The target is an HPt domain-containing protein from Vibrio.

Target sequence: MEDHRRTPTEHELVDETIIQQMIKDTCAEVMPTLIDHYLEESSVRVKKITEAMIQQDLDTLEFEAHTLGSSSLALGNRKLSRHARAIETFCMEGKEQEAWELCSSLPQLAQRSFEALNRRKEQGFNE

Starting minibinder sequence: GPEEIIRRLFEYFARLVEEMAEEERRRAKGDDEESRERFRELKRWLKRAMLRMIEYVEEKFSQ

Structure prediction before any mutation:
Amino acid sequence: MEDHRRTPTEHELVDETIIQQMIKDTCAEVMPTLIDHYLEESSVRVKKITEAMIQQDLDTLEFEAHTLGSSSLALGNRKLSRHARAIETFCMEGKEQEAWELCSSLPQLAQRSFEALNRRKEQGFNE
Amino acid sequence: GPEEIIRRLFEYFARLVEEMAEEERRRAKGDDEESRERFRELKRWLKRAMLRMIEYVEEKFSQ
């Protein structure tokens, strides 16, 4: 059991440089909708990952963790992305127990990550 | 206007596809079916996101 009691800071959960690049690439007006769509889709995906763990479905776990890792990075949830990519890597390596252990902590990290990004969204965006 | 916002969204998603495809190539140790399937699933997520954004822009900004 890893004894990490440090709570991630806001900057570990949301990468502001990614947010700023998204605004530059799109516009401030669409940012809340982009983030809301990601949050909706990713909340469902975390549930699919949990179900895959319960069903011991390593193939589904790998595919869902891959998508979460990429989409969360694109939307600035960097720590969540790192966690999801670690799950995916263990799946690819056939290290099932390590993958399950990371899955067990994923819901809490995802909740904190989604809340942090939602708070960032509520602060508004400028171009 | 809304045509310009839609154009920027297409360019943004196109860039995301390119970046994600490049990362997938770096992680792959060759052309294998599982690597192709992972990228197909990611493309499906990107397609849904893009369509949702286009619908949003058309509803909010189009007259």

All structures here are predicted, and the binding outcomes are computed from their interfaces rather than measured.

The first variant changes binder Met20 to Trp and is strongly favored by the calculation. From helix 1, methionine rests against target Ser70, whereas tryptophan covers both Ser70 and Ser71. Binder Leu42 also gains contact with target His66, while binder Arg38 loses its salt bridge to target Glu88. The broad indole ring probably fills the space over the small serines more completely. Trp20 is carried forward.

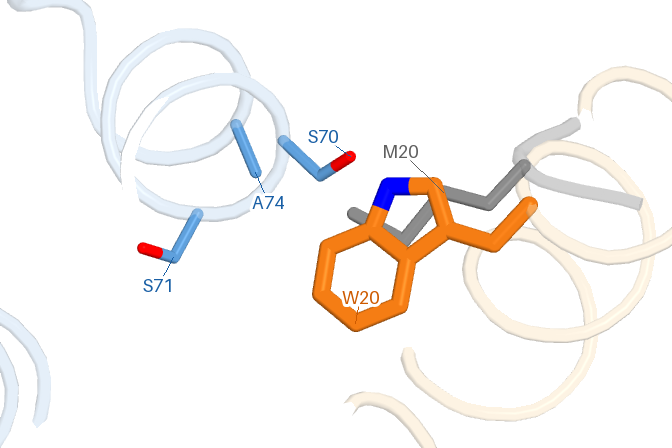
Binder Met20 to Trp, with the old side chain in gray, the new one in orange, and target Ser70, Ser71 and Ala74 in blue. Here and below, any dashes link polar atoms that lie close in one sampled model; only those that persist from model to model count as bonds in the text.

Tyr12 to Leu, Glu23 to Asp and Glu24 to Thr, made together in binder helix 1, are predicted to weaken binding greatly relative to the best design so far. Beforehand, Tyr12 lies against target Met22, Asp25 and Thr26, binder Glu23 pairs with target Arg85, and binder Glu24 hydrogen-bonds to target His66. The variant cannot be placed reliably on the target. Shorter side chains may fail to reach these partners, but no single substitution can be blamed, and all are dropped.

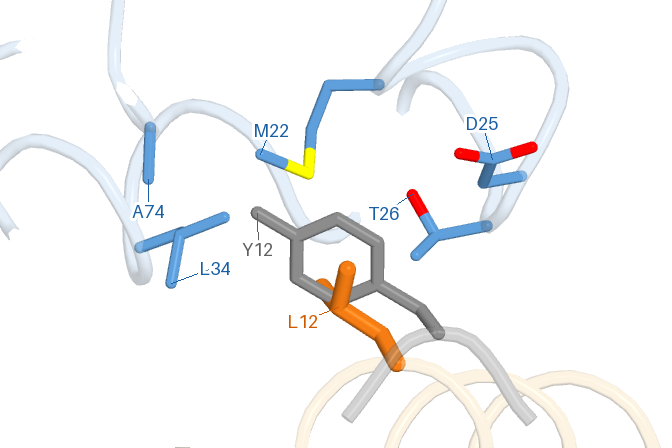
Binder Tyr12 to Leu, with target Met22, Asp25 and Thr26.

Changing binder Phe13 to Met is strongly disfavored by the calculation. This helix 1 phenylalanine only grazes target Leu34, yet with methionine the model finds no dependable binding arrangement. That marginal contact does not explain the loss, though the ring might support the binder's own fold. Phe13 stays.

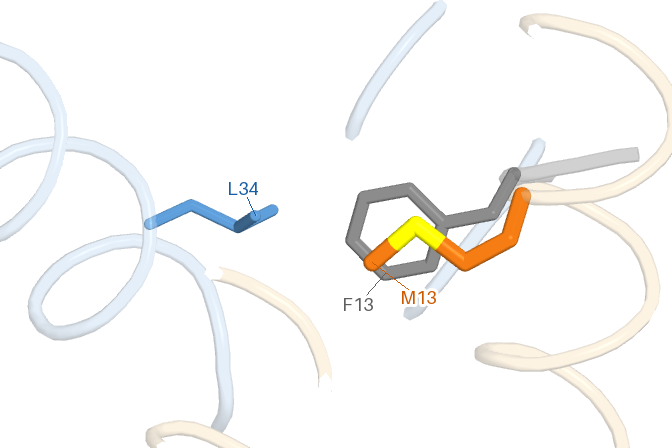
Binder Phe13 to Met, with target Leu34.

In binder helix 2, Tyr56 to Phe is predicted to strengthen binding. The ring keeps its contacts with target Val30 and Thr33 and adds Glu29, while binder Leu9 now meets target Val30. Removing the hydroxyl may let the ring settle more easily against the nonpolar surface around the valine. Phe56 joins Trp20 in the best design so far.

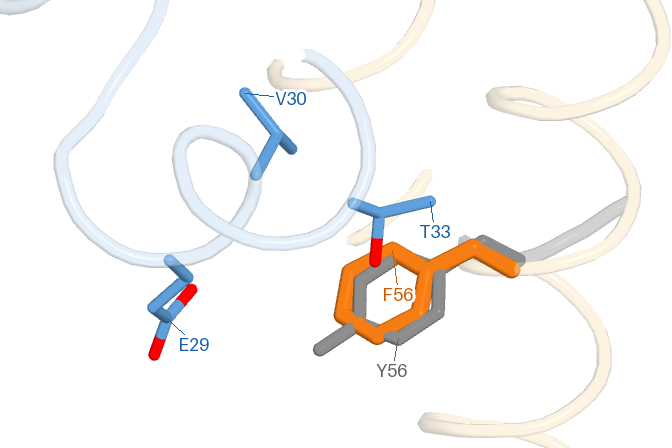
Binder Tyr56 to Phe, beside target Glu29, Val30 and Thr33.

The next variant takes binder Arg52 to Tyr, and predicted binding weakens sharply. The helix 2 arginine lies against target His37 and forms a salt bridge with target Glu40. With tyrosine the binder's placement becomes uncertain, plausibly because a neutral ring cannot replace the charge pairing. Arg52 is retained.

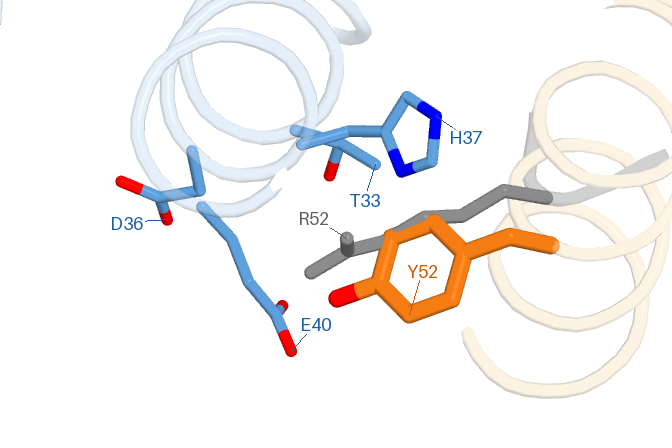
Binder Arg52 to Tyr, with target Thr33, Asp36, His37 and Glu40.

Binder Tyr12 to Lys leaves predicted binding essentially unchanged. Lysine preserves the packing against target Met22, Asp25 and Thr26 and adds a salt bridge to Asp25. Meanwhile, binder Leu16 loses contact with target Ala74, and binder Phe56 with target Thr33. The gain and the losses may cancel, and the best design so far keeps Tyr12.

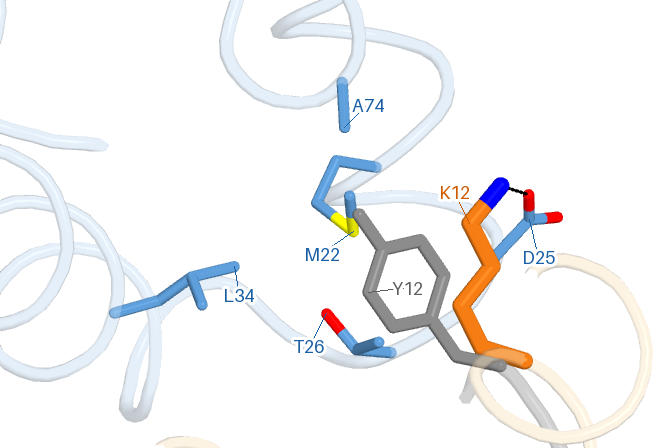
Binder Tyr12 to Lys, with target Met22, Asp25, Thr26 and Ala74.

With binder Arg8 to Trp, the calculation predicts much weaker binding. From helix 1, arginine hydrogen-bonds to the backbone of target Lys24 and Thr26 and leans on Thr26. The variant has no well-defined bound position. A rigid indole probably cannot reproduce the reach and hydrogen bonding of arginine, and the substitution is set aside.

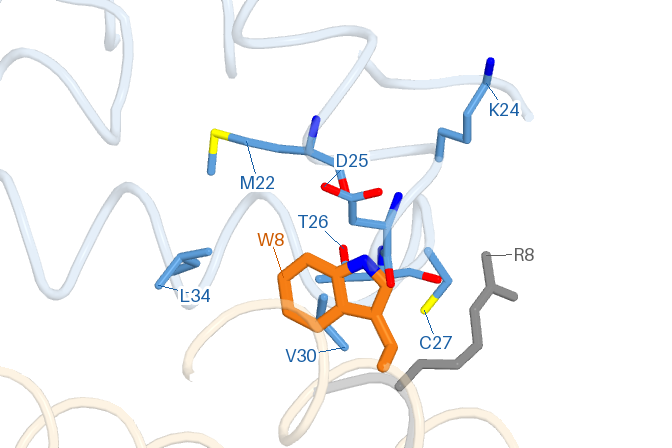
Binder Arg8 to Trp, overlaid on the earlier design's pose, with target Lys24, Asp25, Thr26 and Cys27.

At the same binder position, Arg8 to Leu is heavily disfavored. Leucine is smaller than tryptophan, but the modelled complex is again unreliable, so excess bulk is unlikely to be the whole explanation. Both results suggest that the arginine's hydrogen bonds to the target backbone matter, and Arg8 remains.

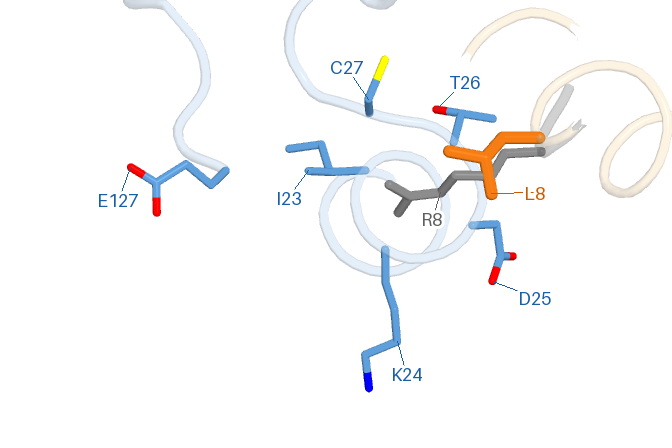
Binder Arg8 to Leu, with target Lys24, Asp25, Thr26 and Cys27.

Taking binder Phe56 to Asp is predicted to weaken binding severely. The ring that covers target Glu29, Val30 and Thr33 is gone, and no trustworthy arrangement emerges. Aspartate offers little nonpolar surface and may also be repelled by target Glu29. Phe56 is kept.

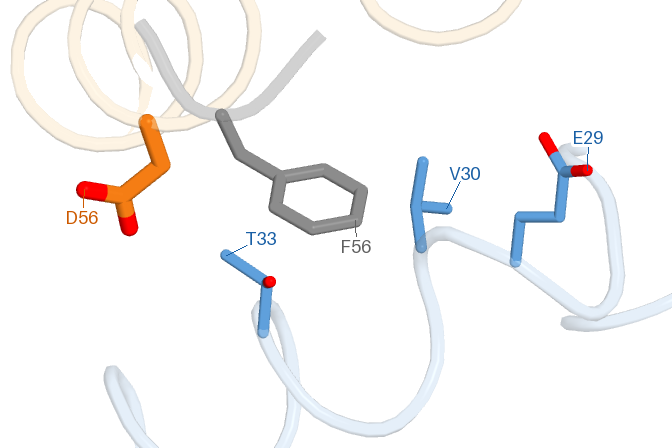
Binder Phe56 to Asp, beside target Glu29, Val30 and Thr33.

In the binder's loop, Arg27 to Lys is disfavored by the calculation. Both side chains hydrogen-bond to target His66 and form a salt bridge with target Glu88, and lysine even adds packing against that histidine. The contacts therefore do not account for the decline. Arg27 stays in place.

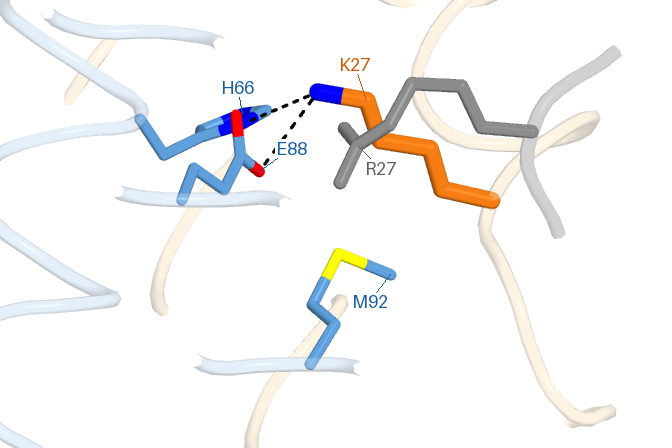
Binder Arg27 to Lys, with target His66, Glu88 and Met92.

Binder Met53 to His brings a large drop in predicted binding. The helix 2 methionine sits against target Val30, Thr33 and Leu34, whereas the histidine variant cannot be positioned with any certainty. A polar, rigid ring likely suits this mostly hydrophobic patch poorly. The substitution is not adopted.

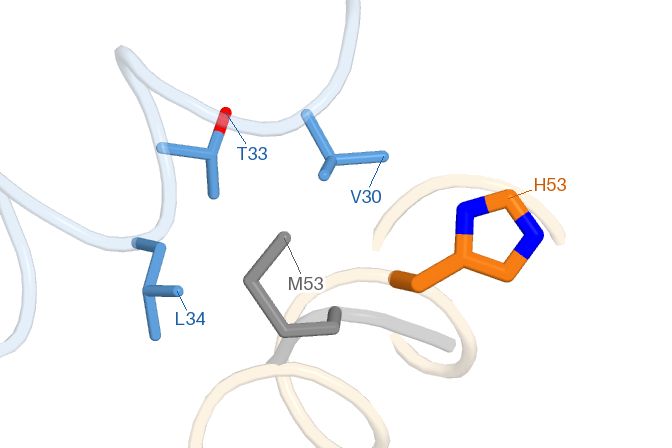
Binder Met53 to His, overlaid on the earlier design's pose, with target Val30, Thr33 and Leu34.

One turn earlier in binder helix 2, Ala49 to His is strongly disfavored. Alanine touches target His37 and hydrogen-bonds to it through the backbone. Histidine still touches target His37 and adds packing and a hydrogen bond with target Glu41, but the backbone bond disappears. Elsewhere, binder Glu41 loses its salt bridge to target Arg45 and its contact with target Thr67, binder Trp45 leaves target Tyr38, and binder Glu34 approaches the similarly charged target Glu62. The larger residue seems to displace the helix, and Ala49 is retained.

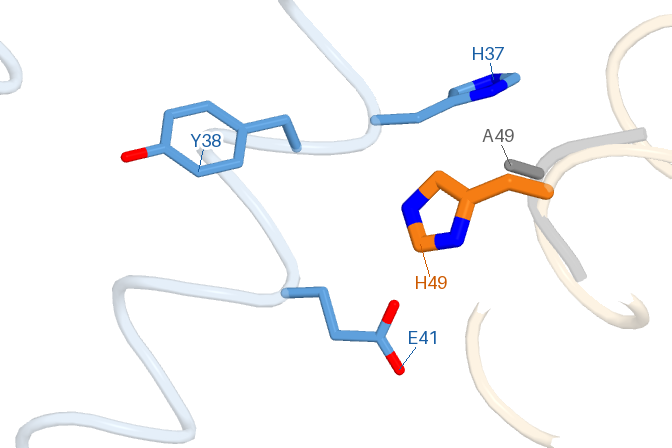
Binder Ala49 to His, with target His37, Tyr38 and Glu41.

A variant combining binder Gly1 to Ser, Tyr12 to Lys and Met53 to Leu is predicted to strengthen binding. Position 1, at the binder's N-terminus, makes no lasting contact with the target before or after. Lys12 again keeps the tyrosine's packing and adds a salt bridge to target Asp25, while binder Leu16 loses target Ala74. Binder Leu53 holds target Thr33 and Leu34 but no longer reaches Val30. Since Lys12 alone makes little difference, a good hydrophobic fit for leucine is a possible explanation, but its effect cannot be separated from that of Ser1 or of the combination. All three substitutions enter the best design so far.

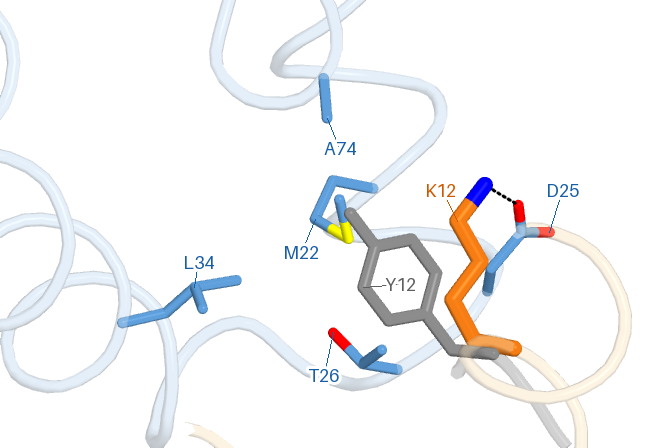
Binder Tyr12 to Lys, shown with target Met22, Asp25, Thr26 and Ala74.

On this background, binder Arg52 to Tyr is strongly disfavored once more. Here the arginine lies along target Thr33, Asp36 and His37 and pairs with target Glu40, and tyrosine again leaves the binding mode unresolved. The repeat supports the inference that this acidic stretch suits a long, positive side chain. Arg52 stays.

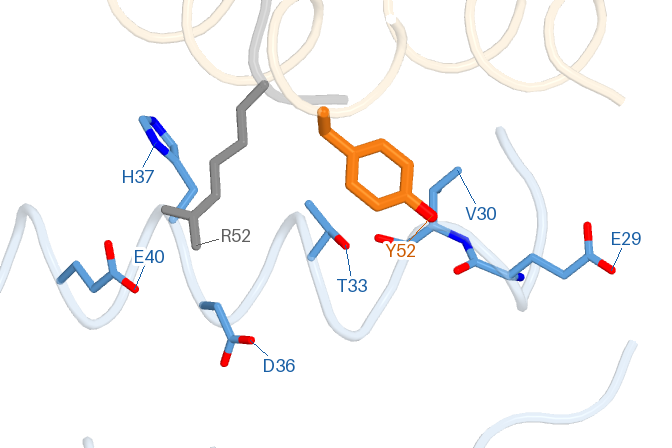
Binder Arg52 to Tyr, overlaid on the earlier design's pose, with target Thr33, Asp36, His37 and Glu40.

Near the end of binder helix 2, Phe61 to Leu is neither favored nor disfavored. Phenylalanine only brushes target Glu29. Leucine makes fuller contact with it, but binder Lys60 loses its own, so one contact may simply replace another. Phe61 is kept.

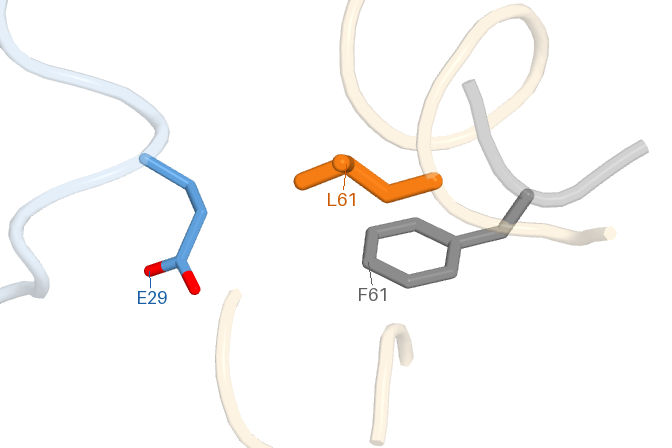
Binder Phe61 to Leu, beside target Glu29.

Toward the other end of that helix, binder Glu37 to Met has no appreciable effect on predicted binding. Either side chain merely skims target Phe63, and binder Lys60 loses contact with target Glu29. The position appears too peripheral for a nonpolar side chain to help, and Glu37 remains.

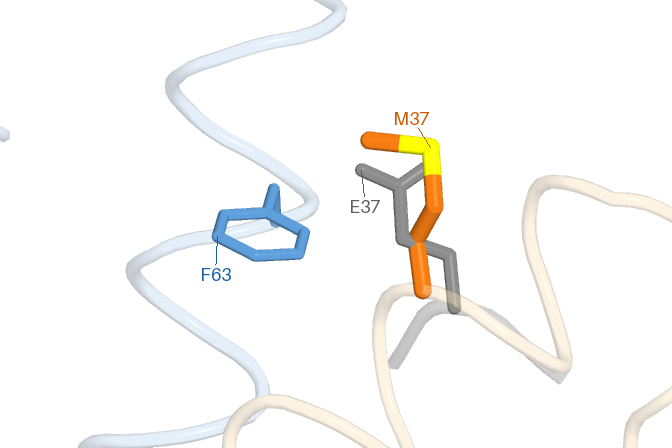
Binder Glu37 to Met, beside target Phe63.

Changing binder Ala49 to Gln is predicted to weaken binding greatly. Glutamine keeps the alanine's contact with target His37 and hydrogen-bonds to it. New hydrogen bonds also link binder Trp45 to target Glu41 and binder Arg52 to target His37. However, binder Glu34 again nears the negative target Glu62, and binder Lys60 parts from target Glu29. As with histidine, added bulk probably shifts the helix at a cost that the hydrogen bonds do not repay. Ala49 stays.

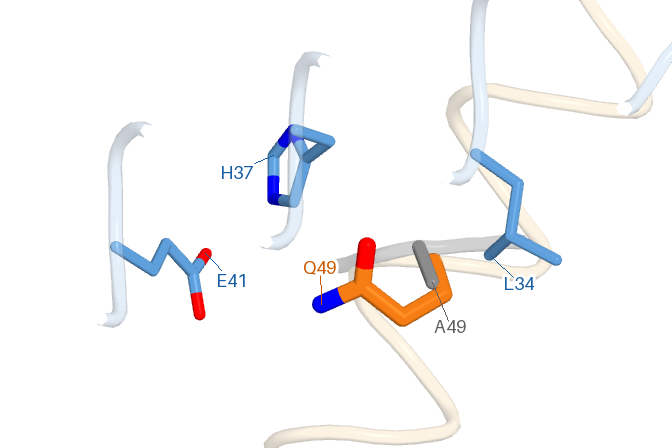
Binder Ala49 to Gln, with target Leu34, His37 and Glu41.

The best design overall carries Gly1 to Ser, Tyr12 to Lys, Met20 to Trp, Met53 to Leu and Tyr56 to Phe. The calculation strongly favors it over the starting design and models its interface with confidence.

Final minibinder sequence: SPEEIIRRLFEKFARLVEEWAEEERRRAKGDDEESRERFRELKRWLKRAMLRLIEFVEEKFSQ

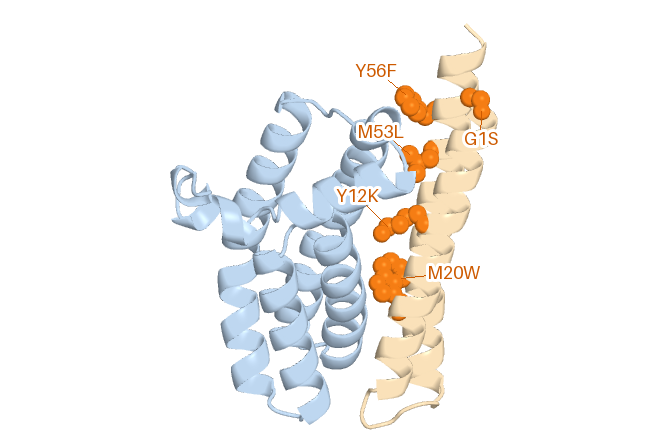
The whole final complex, with the target in pale blue, the binder in pale orange, and the side chains that differ from the start as orange spheres.

Against this target, the predictions favor nonpolar packing supported by well-placed arginines. The clearest gain is tryptophan at binder position 20, over target Ser70. The patch around target Val30, Thr33 and Leu34 favors phenylalanine at binder position 56 and accepts leucine or methionine at 53, while aspartate at 56 and histidine at 53 are strongly disfavored. Arginine is preferred at binder position 8 for the backbone around target Thr26, at 52 for target His37 and Glu40, and at 27 for target Glu88, where even lysine falls short. Binder position 12 accepts tyrosine or lysine beside target Asp25, and positions 37 and 61 are indifferent to the substitutions tried.

The predictions also favor keeping binder Phe13, despite its marginal contact, and a small alanine at binder position 49, against target His37. Larger polar side chains are best avoided there, since both of those tried add hydrogen bonds and yet are predicted to bind far more weakly.